A tryptophan on one of the target's helices lay in the middle of this binding site, its broad indole ring surrounded by binder side chains, with another tryptophan on a loop nearby. The target was a TraB/GumN family protein from Nitrospira sp., and the binder was a helical miniprotein of 77 residues.

The target sequence: MNTVVLLGTAHSIQRGENAPTVFGAVLRGECEKYNIKAIAEEIDNDKPTVAYMLAKTLHVEHLFADPDLQERAKRGIQSDCSYDIIQEYRNRYPGIGMWPDLPSEENLPEKVWSEYDRRTKESHGMREQVWLEKIIQYDQWPLLFICGANHFRGFFNLLRNSGFHVIESHEDWAPLTQ

The starting binder: VTEEEKERLRREIEELFAKVYEAVSDPGIVLTAKQLEKLMRRLRRLEAEAKRLGADPEEYEMLEAIMIMLFELMDER

A model of the two together, with the target as the first chain:
Amino acid sequence: MNTVVLLGTAHSIQRGENAPTVFGAVLRGECEKYNIKAIAEEIDNDKPTVAYMLAKTLHVEHLFADPDLQERAKRGIQSDCSYDIIQEYRNRYPGIGMWPDLPSEENLPEKVWSEYDRRTKESHGMREQVWLEKIIQYDQWPLLFICGANHFRGFFNLLRNSGFHVIESHEDWAPLTQ
Amino acid sequence: VTEEEKERLRREIEELFAKVYEAVSDPGIVLTAKQLEKLMRRLRRLEAEAKRLGADPEEYEMLEAIMIMLFELMDER
Repeated sequence: MNTVVLLGTAHSIQRGENAPTVFGAVLRGECEKYNIKAIAEEIDNDKPTVAYMLAKTLHVEHLFADPDLQERAKRGIQSDCSYDIIQEYRNRYPGIGMWPDLPSEENLPEKVWSEYDRRTKESHGMREQVWLEKIIQYDQWPLLFICGANHFRGFFNLLRNSGFHVIESHEDWAPLTQ
Repeated sequence: VTEEEKERLRREIEELFAKVYEAVSDPGIVLTAKQLEKLMRRLRRLEAEAKRLGADPEEYEMLEAIMIMLFELMDER
């Protein structure tokens, strides 16, 4: 049975913008504990991450699993980036503020929230399916998968329903704060 | 609608703005997805209350800024 160790966190932590030494130590600990052969991660980033640099140090495989813009367009995956959603609605209602200048049924914040809720529900599932396909094709086990915490529960369920043994490392890792 | 209700609305909007602004401005603060969900629920309640009470333009500007900042934080998750 193929094993996935699943870790959720923030992309700023993956990029090393917060607590890179502490996060790196957590990842090293998981890699040693579970004899990890590959690290995969969801991040729209072509720069080295904490996990990428660690994988080089540990001589394990590494994969960036999130679909790029071309792959998303081909699969019909809408952007779930909040900035894109806001700009699309601002363009549709030019010259009107986001708030009370619209009739109540056309309140722009309610429209933005509805579209965000809809895209999050659909887009996250489609992206997670791509991640699953990529790690199956990559075929390196046990695998440590790092994603944004908003995807942890959805991807956990997808992996379990697909026959993987899934170990929950952290659902939403953050450094200790004071 | 009373002046007390409007004053409370403004205070709550200002409090949420300050909390979210602190999180965006301080790289040492990393909010969890659960903490962000709570802040989003606070914002959505205040949006509904602003509509019911008839908030002024400045209050609506603050609510928009909070929404944008929260979405930036959510995009990191």

Every structure and outcome here was computed, with each verdict resting on a modelled interface and none on an assay.

That central tryptophan was the target's Trp113, and its neighbor on the loop was Trp99. The binder's second and third helices lay across both. Its C-terminal end reached the target's His11, Arg15 and Asn150, while the loop before its second helix ran past the target's Asn18 and Asp172. Each design made one substitution in the parent, meaning the best binder up to that point, and was compared with it.

The first design put alanine in place of Gly28, a binder loop residue that only grazed the target's Asn18 and Thr177. Predicted affinity was essentially unchanged, and the glycine stayed. Alanine brushed the same residues just as lightly, suggesting that the loop had room for a methyl group but little for it to grip.

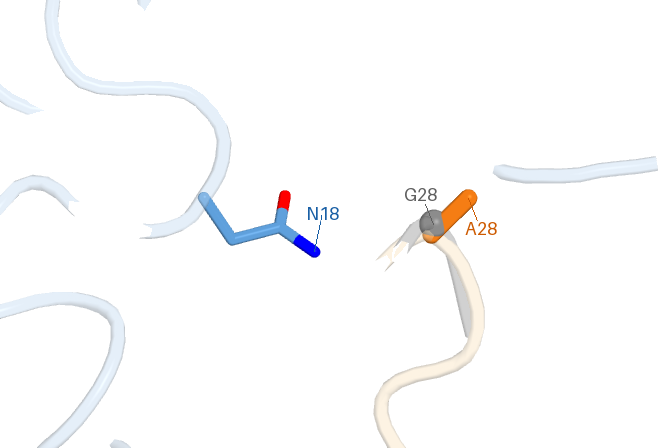
Alanine in place of Gly28 near the target's Asn18, with the old residue in gray, the new one in orange and the target in blue. Only one of the repeated predictions is pictured each time, with dashes for its possible hydrogen bonds; only those that persist from model to model count as bonds in the text.

On the binder's third helix came phenylalanine in place of Tyr60. The tyrosine had rested against the target's Trp99 and Pro100, with a backbone hydrogen bond to Trp99. This design came out level in the prediction and was not kept. Phenylalanine lost touch with Pro100 but preserved both interactions with Trp99, so the hydroxyl apparently contributed little.

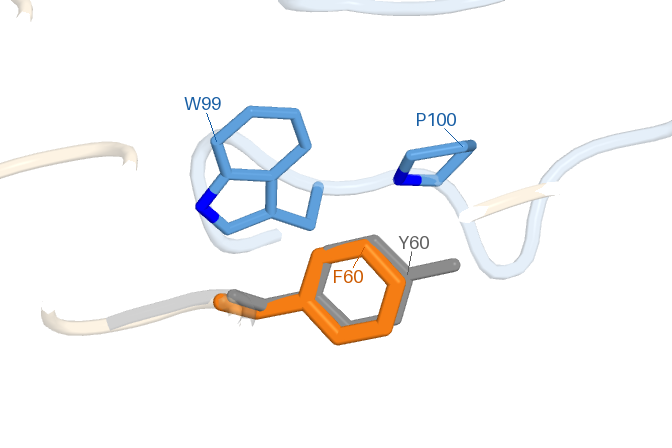
Phenylalanine in place of Tyr60, with the target's Trp99 and Pro100.

Further along that helix, serine went in place of Met67, which had nestled among the target's Pro109, Val112 and Trp113. Predicted affinity decreased, and methionine was retained. Serine scarcely reached either tryptophan, and the binder's Glu47 lost its hydrogen bond to Trp113. A short, polar side chain probably left this hydrophobic hollow unfilled.

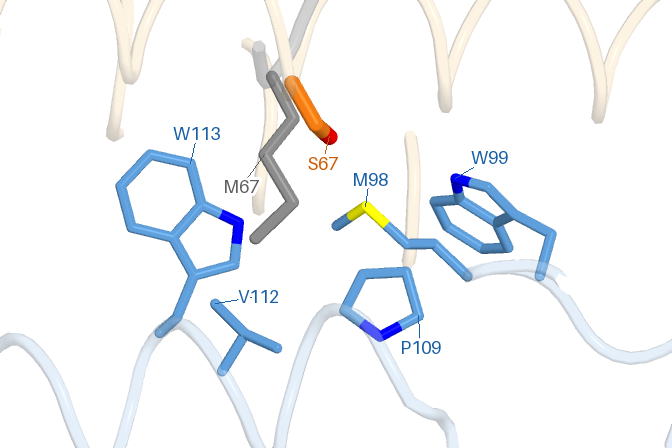
Serine in place of Met67, with the target's Pro109, Val112, Trp113 and Trp99.

Back in the binder's loop, the next design had glutamine in place of Thr32, which had leaned on the target's Asp172. The prediction hardly moved, so the parent stood. Glutamine maintained the contact and added a hydrogen bond to the backbone of Asp172. Such a bond may do little more than replace one that water would otherwise supply.

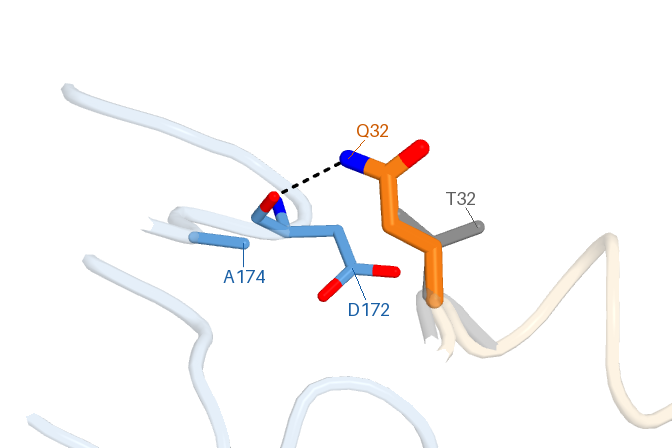
Glutamine in place of Thr32, with the target's Asp172 and Ala174.

One position on, at the start of the binder's second helix, asparagine went in place of Ala33. The alanine's only link had been a backbone hydrogen bond to the target's Asp172. The design was predicted to bind more tightly and became the parent. Asparagine held that bond, lay against the target's Ala149 and formed a hydrogen bond with Asn150. Elsewhere, the binder's Met74 met Tyr116, while its Arg44 gave up a salt bridge to Asp117. The small amide seemed well matched to a polar partner that alanine could not engage.

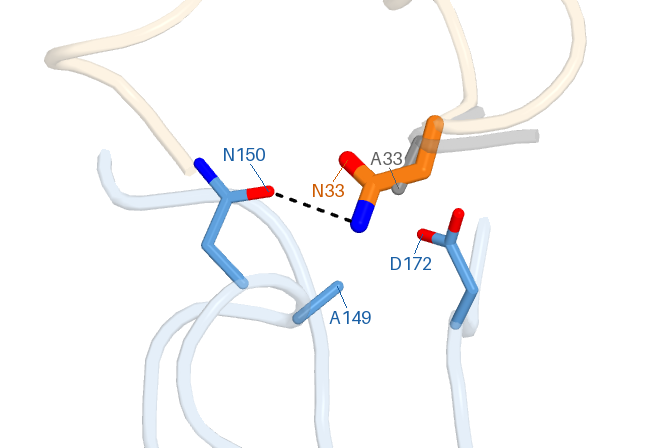
Asparagine in place of Ala33, with the target's Ala149, Asn150 and Asp172.

Then came isoleucine in place of Val30, a binder loop residue that sat against the target's Ile13 and Asn18. Predicted affinity held steady, and valine remained. Isoleucine touched the same residues, its extra carbon apparently finding nothing more to cover.

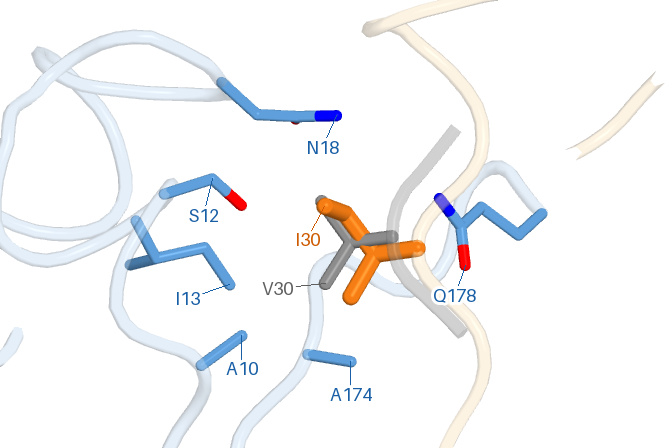
Isoleucine in place of Val30, with target residues including Ile13 and Asn18.

The following design placed arginine in place of Tyr60, whose ring and backbone both engaged the target's Trp99 in this parent. It came out ahead in the prediction, and Arg60 was carried forward. The backbone hydrogen bond disappeared, but arginine still lay on Trp99 and now formed a salt bridge with the target's Asp101. The binder's Ala50 also came into contact with Trp99. Arginine can cover an aromatic ring while offering a positive charge at its tip, and that charge was probably the advantage over both tyrosine and phenylalanine.

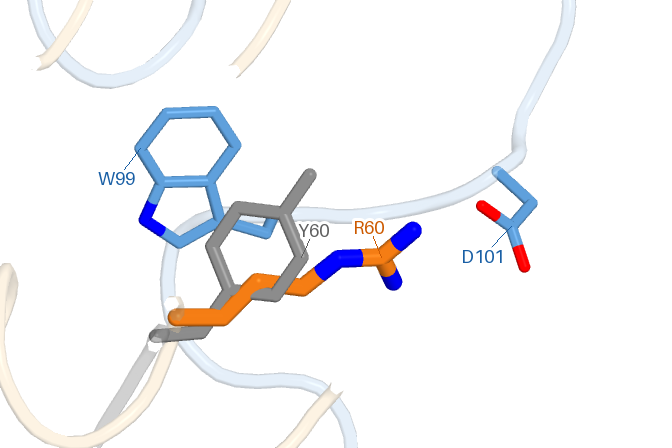
Arginine in place of Tyr60, with the target's Trp99 and Asp101.

Near the end of the binder's third helix, histidine went in place of Asp75, which had been hydrogen bonded to the target's Ser82. This binder was predicted to bind more weakly and was set aside. Histidine lost the bond and made only glancing contact with the target's His11. The bulkier ring presumably could not present an acceptor where the compact carboxylate had.

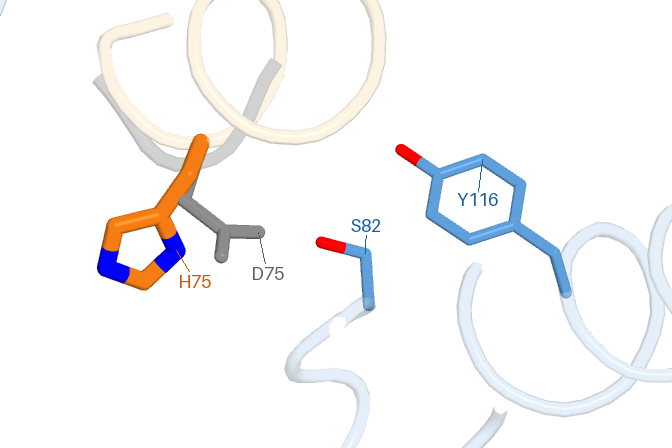
Histidine in place of Asp75, with the target's Ser82 and Tyr116.

In the same helix, valine was tried in place of Glu64, which had formed a salt bridge with the target's Arg90 and rested against Met98. Predicted affinity decreased, so glutamate stayed. Valine made neither contact and merely skimmed Pro109, while the binder's Glu47 and Ala50 came away from Trp99. Lost charge or lost reach could have been responsible, since this substitution removed both.

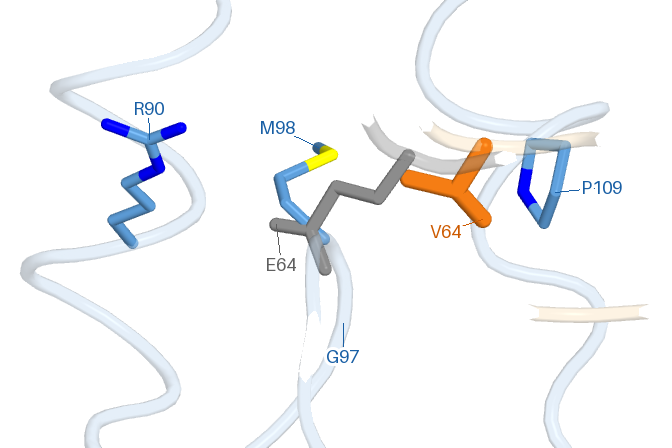
Valine in place of Glu64, with the target's Arg90, Met98 and Pro109.

On the binder's second helix, leucine went in place of Arg44, whose side chain had lain along the target's Trp113. The design came out far behind in the prediction and was dropped. Leucine was only loosely in touch with Trp113 and Glu110, and the binder's Leu43 contact and Glu47 hydrogen bond with Trp113 both vanished. Being hydrophobic was evidently not enough here. Arginine's length and charge, next to the target's acidic Glu110 and Asp117, may have helped seat the whole helix.

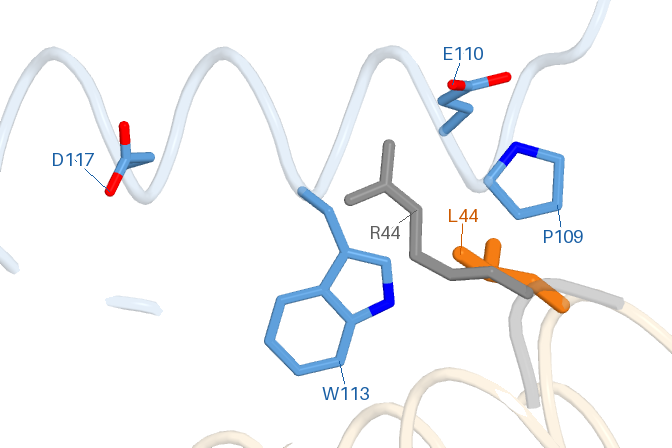
Leucine in place of Arg44, with the target's Glu110, Trp113 and Asp117.

Next was glutamate in place of Leu63, a residue of the binder's third helix that pressed against the target's Trp99. Predicted affinity decreased sharply, and the parent kept its leucine. Glutamate found no lasting partner. The binder's Glu64 and Met67 picked up contact with Trp99, but Glu47 and Ala50 lost theirs. A carboxylate is costly to strip of water, which probably made it a poor cover for the indole.

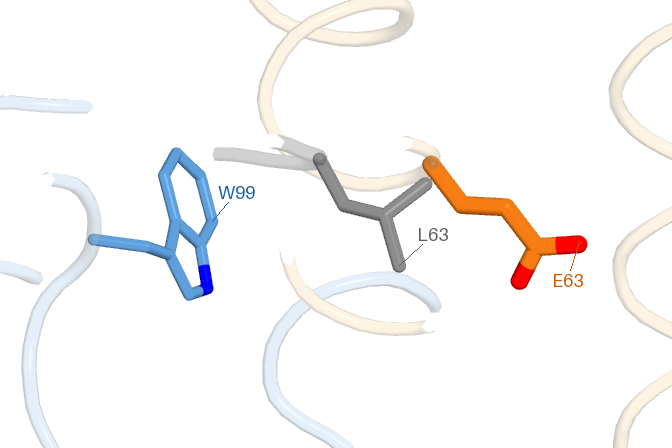
Glutamate in place of Leu63, with the target's Trp99.

Beside the binder's C-terminus, tryptophan went in place of Glu76. The glutamate had formed a salt bridge with the target's Arg15, along with hydrogen bonds to the backbones of His11 and Ser12. The result was predicted to bind much more weakly and was not kept. Tryptophan still bonded to His11 and Ser12 through its backbone, but the salt bridge was gone. So were hydrogen bonds from the binder's Asn33 and Met74 to Asn150, and from its Arg77 to Ala149. The large neutral ring seemed both to forfeit a charge pair and to unsettle the surrounding polar network.

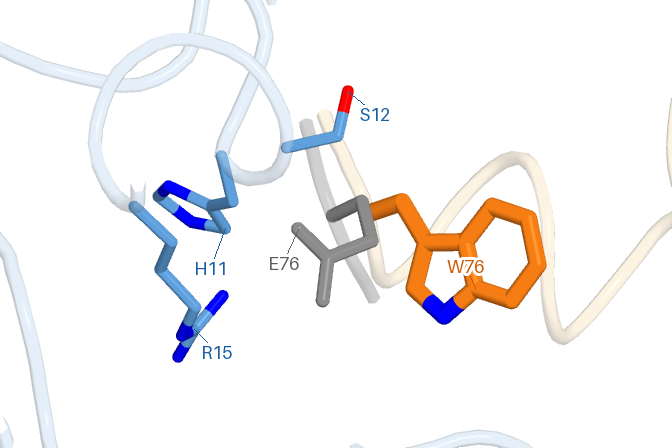
Tryptophan in place of Glu76, with the target's His11, Ser12 and Arg15.

Another design had isoleucine in place of Asn33, which in this parent was hydrogen bonded to the target's Asn150 and the backbone of Ala149, and through its own backbone to Asp172. It came out behind in the prediction, leaving asparagine in position. Isoleucine touched Asn150 and Asp172 but preserved only the bond to Asp172, and the binder's Met74 lost its links to Tyr116 and Asn150. Taken with the earlier alanine, this suggested that the position benefited from the amide's hydrogen bonding more than from bulk.

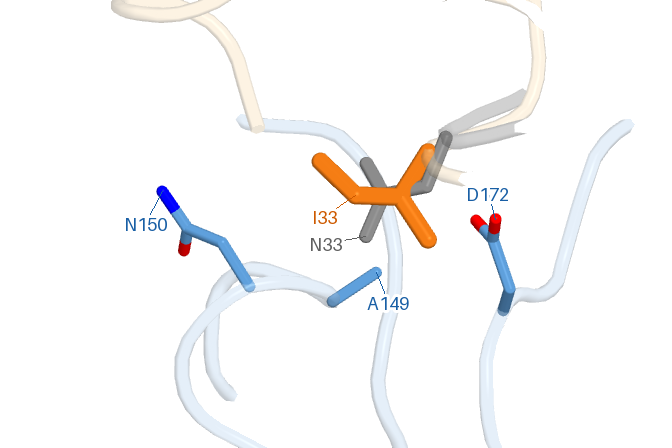
Isoleucine in place of Asn33, with the target's Ala149, Asn150 and Asp172.

Glutamine was then put in place of Glu64, the binder's partner for the target's Arg90 and Met98. Predicted affinity decreased, and the substitution was discarded. Glutamine lost both contacts and only brushed Trp99 and Pro100, while the binder's Glu47 and Ala50 again left Trp99. Because glutamine has nearly the size and shape of glutamate, the missing negative charge was the likeliest explanation for both this result and the valine one.

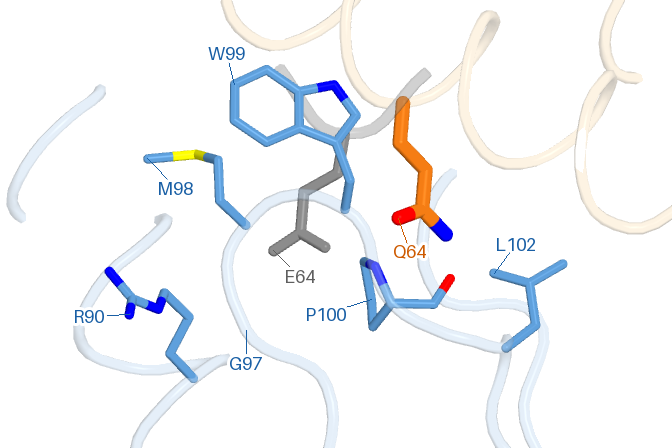
Glutamine in place of Glu64, with target residues including Arg90, Met98, Trp99 and Pro100.

In the binder's second helix, threonine went in place of Met40, which had rested on the target's Trp113. Predicted affinity increased, and this design became the parent. Threonine still touched Trp113, and the only new feature was an ordinarily unfavorable approach between the binder's Asp75 and the target's Asp80. The contacts did not explain the gain.

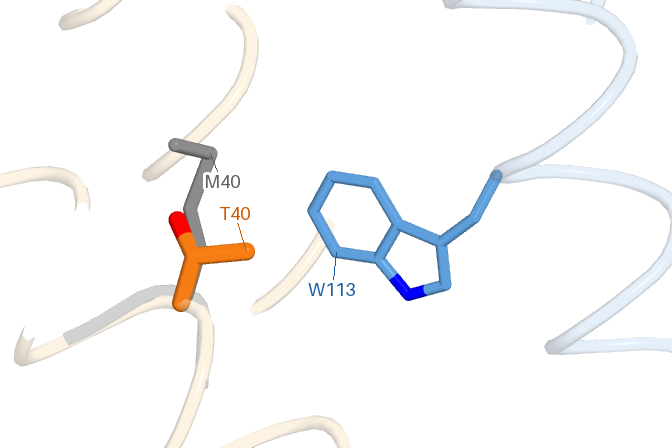
Threonine in place of Met40, with the target's Trp113.

In the binder's loop, isoleucine went in place of Thr32, by now only faintly in contact with the target's Asp172 and Ala174. The design was predicted to bind more weakly, so threonine stayed. Isoleucine settled against Asp172, and contacts shifted elsewhere: the binder's Gly28 lost a backbone hydrogen bond to Asn18 and its Ile68 left Ile86, though Arg44 and Asp75 gained interactions. Since glutamine had been tolerated in an earlier parent, a polar residue may have suited this spot better, but the cause was uncertain.

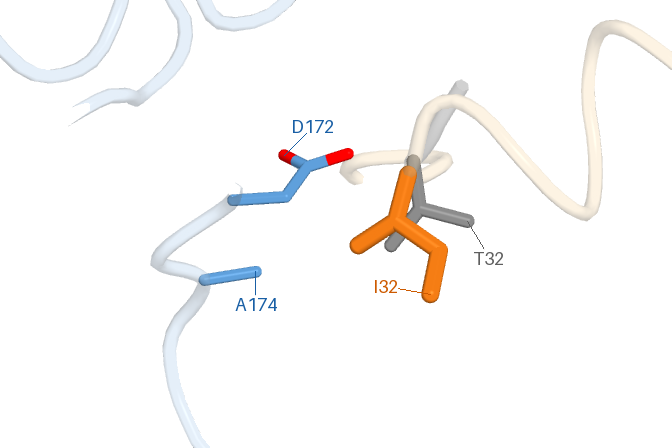
Isoleucine in place of Thr32, with the target's Asp172 and Ala174.

On the binder's third helix, arginine was tried in place of Met67, which filled the space among the target's Met98, Pro109, Val112 and Trp113. It came out far behind in the prediction and was not adopted. Arginine held on to Trp113 alone. With serine too short and polar, and arginine long but charged, the hollow appeared to need both bulk and nonpolar character.

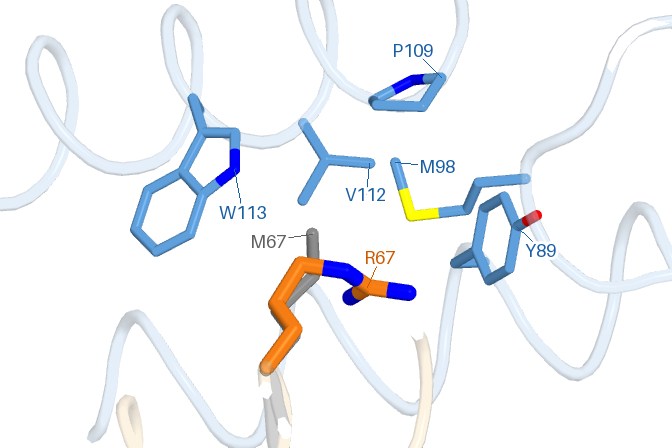
Arginine in place of Met67, with target residues including Met98, Pro109, Val112 and Trp113.

The best design overall carried asparagine in place of Ala33, threonine in place of Met40 and arginine in place of Tyr60. It was predicted to bind far more tightly than the starting binder, and its interface was modelled with confidence.

The final binder: VTEEEKERLRREIEELFAKVYEAVSDPGIVLTNKQLEKLTRRLRRLEAEAKRLGADPEEREMLEAIMIMLFELMDER

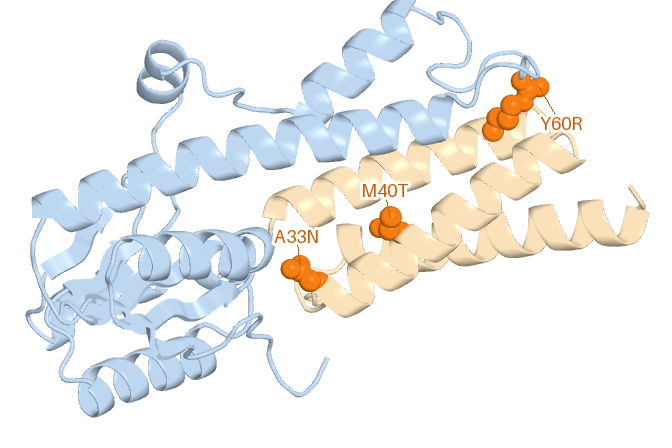
The whole final complex, with the target in pale blue, the binder in pale orange and the side chains that differ from the start as orange spheres.

What the predictions favored against this target was a covered hydrophobic center ringed by matched polar partners. At the center, that meant a nonpolar residue like leucine at binder position 63 against the target's Trp99, and a long, uncharged one like methionine at 67 among Pro109, Val112 and Trp113. Arginine at 44 and threonine at 40 were the preferred neighbors for Trp113. The binder's Phe71 also lay in this patch, although it was never varied.

Around the rim, the predictions favored arginine at binder position 60 for the target's Asp101, glutamate at 64 for Arg90 and glutamate at 76 for Arg15. They also favored compact hydrogen bonding groups, with asparagine at 33 for Asn150 and aspartate at 75 for Ser82. Modest changes at loop positions 28 and 30 made little difference. The substitutions to avoid, by these predictions, were those that put a charge at 63 or 67, shrank 67 to serine, removed the charge at 44, 64, 75 or 76, or set a branched hydrophobic side chain at 32 or 33.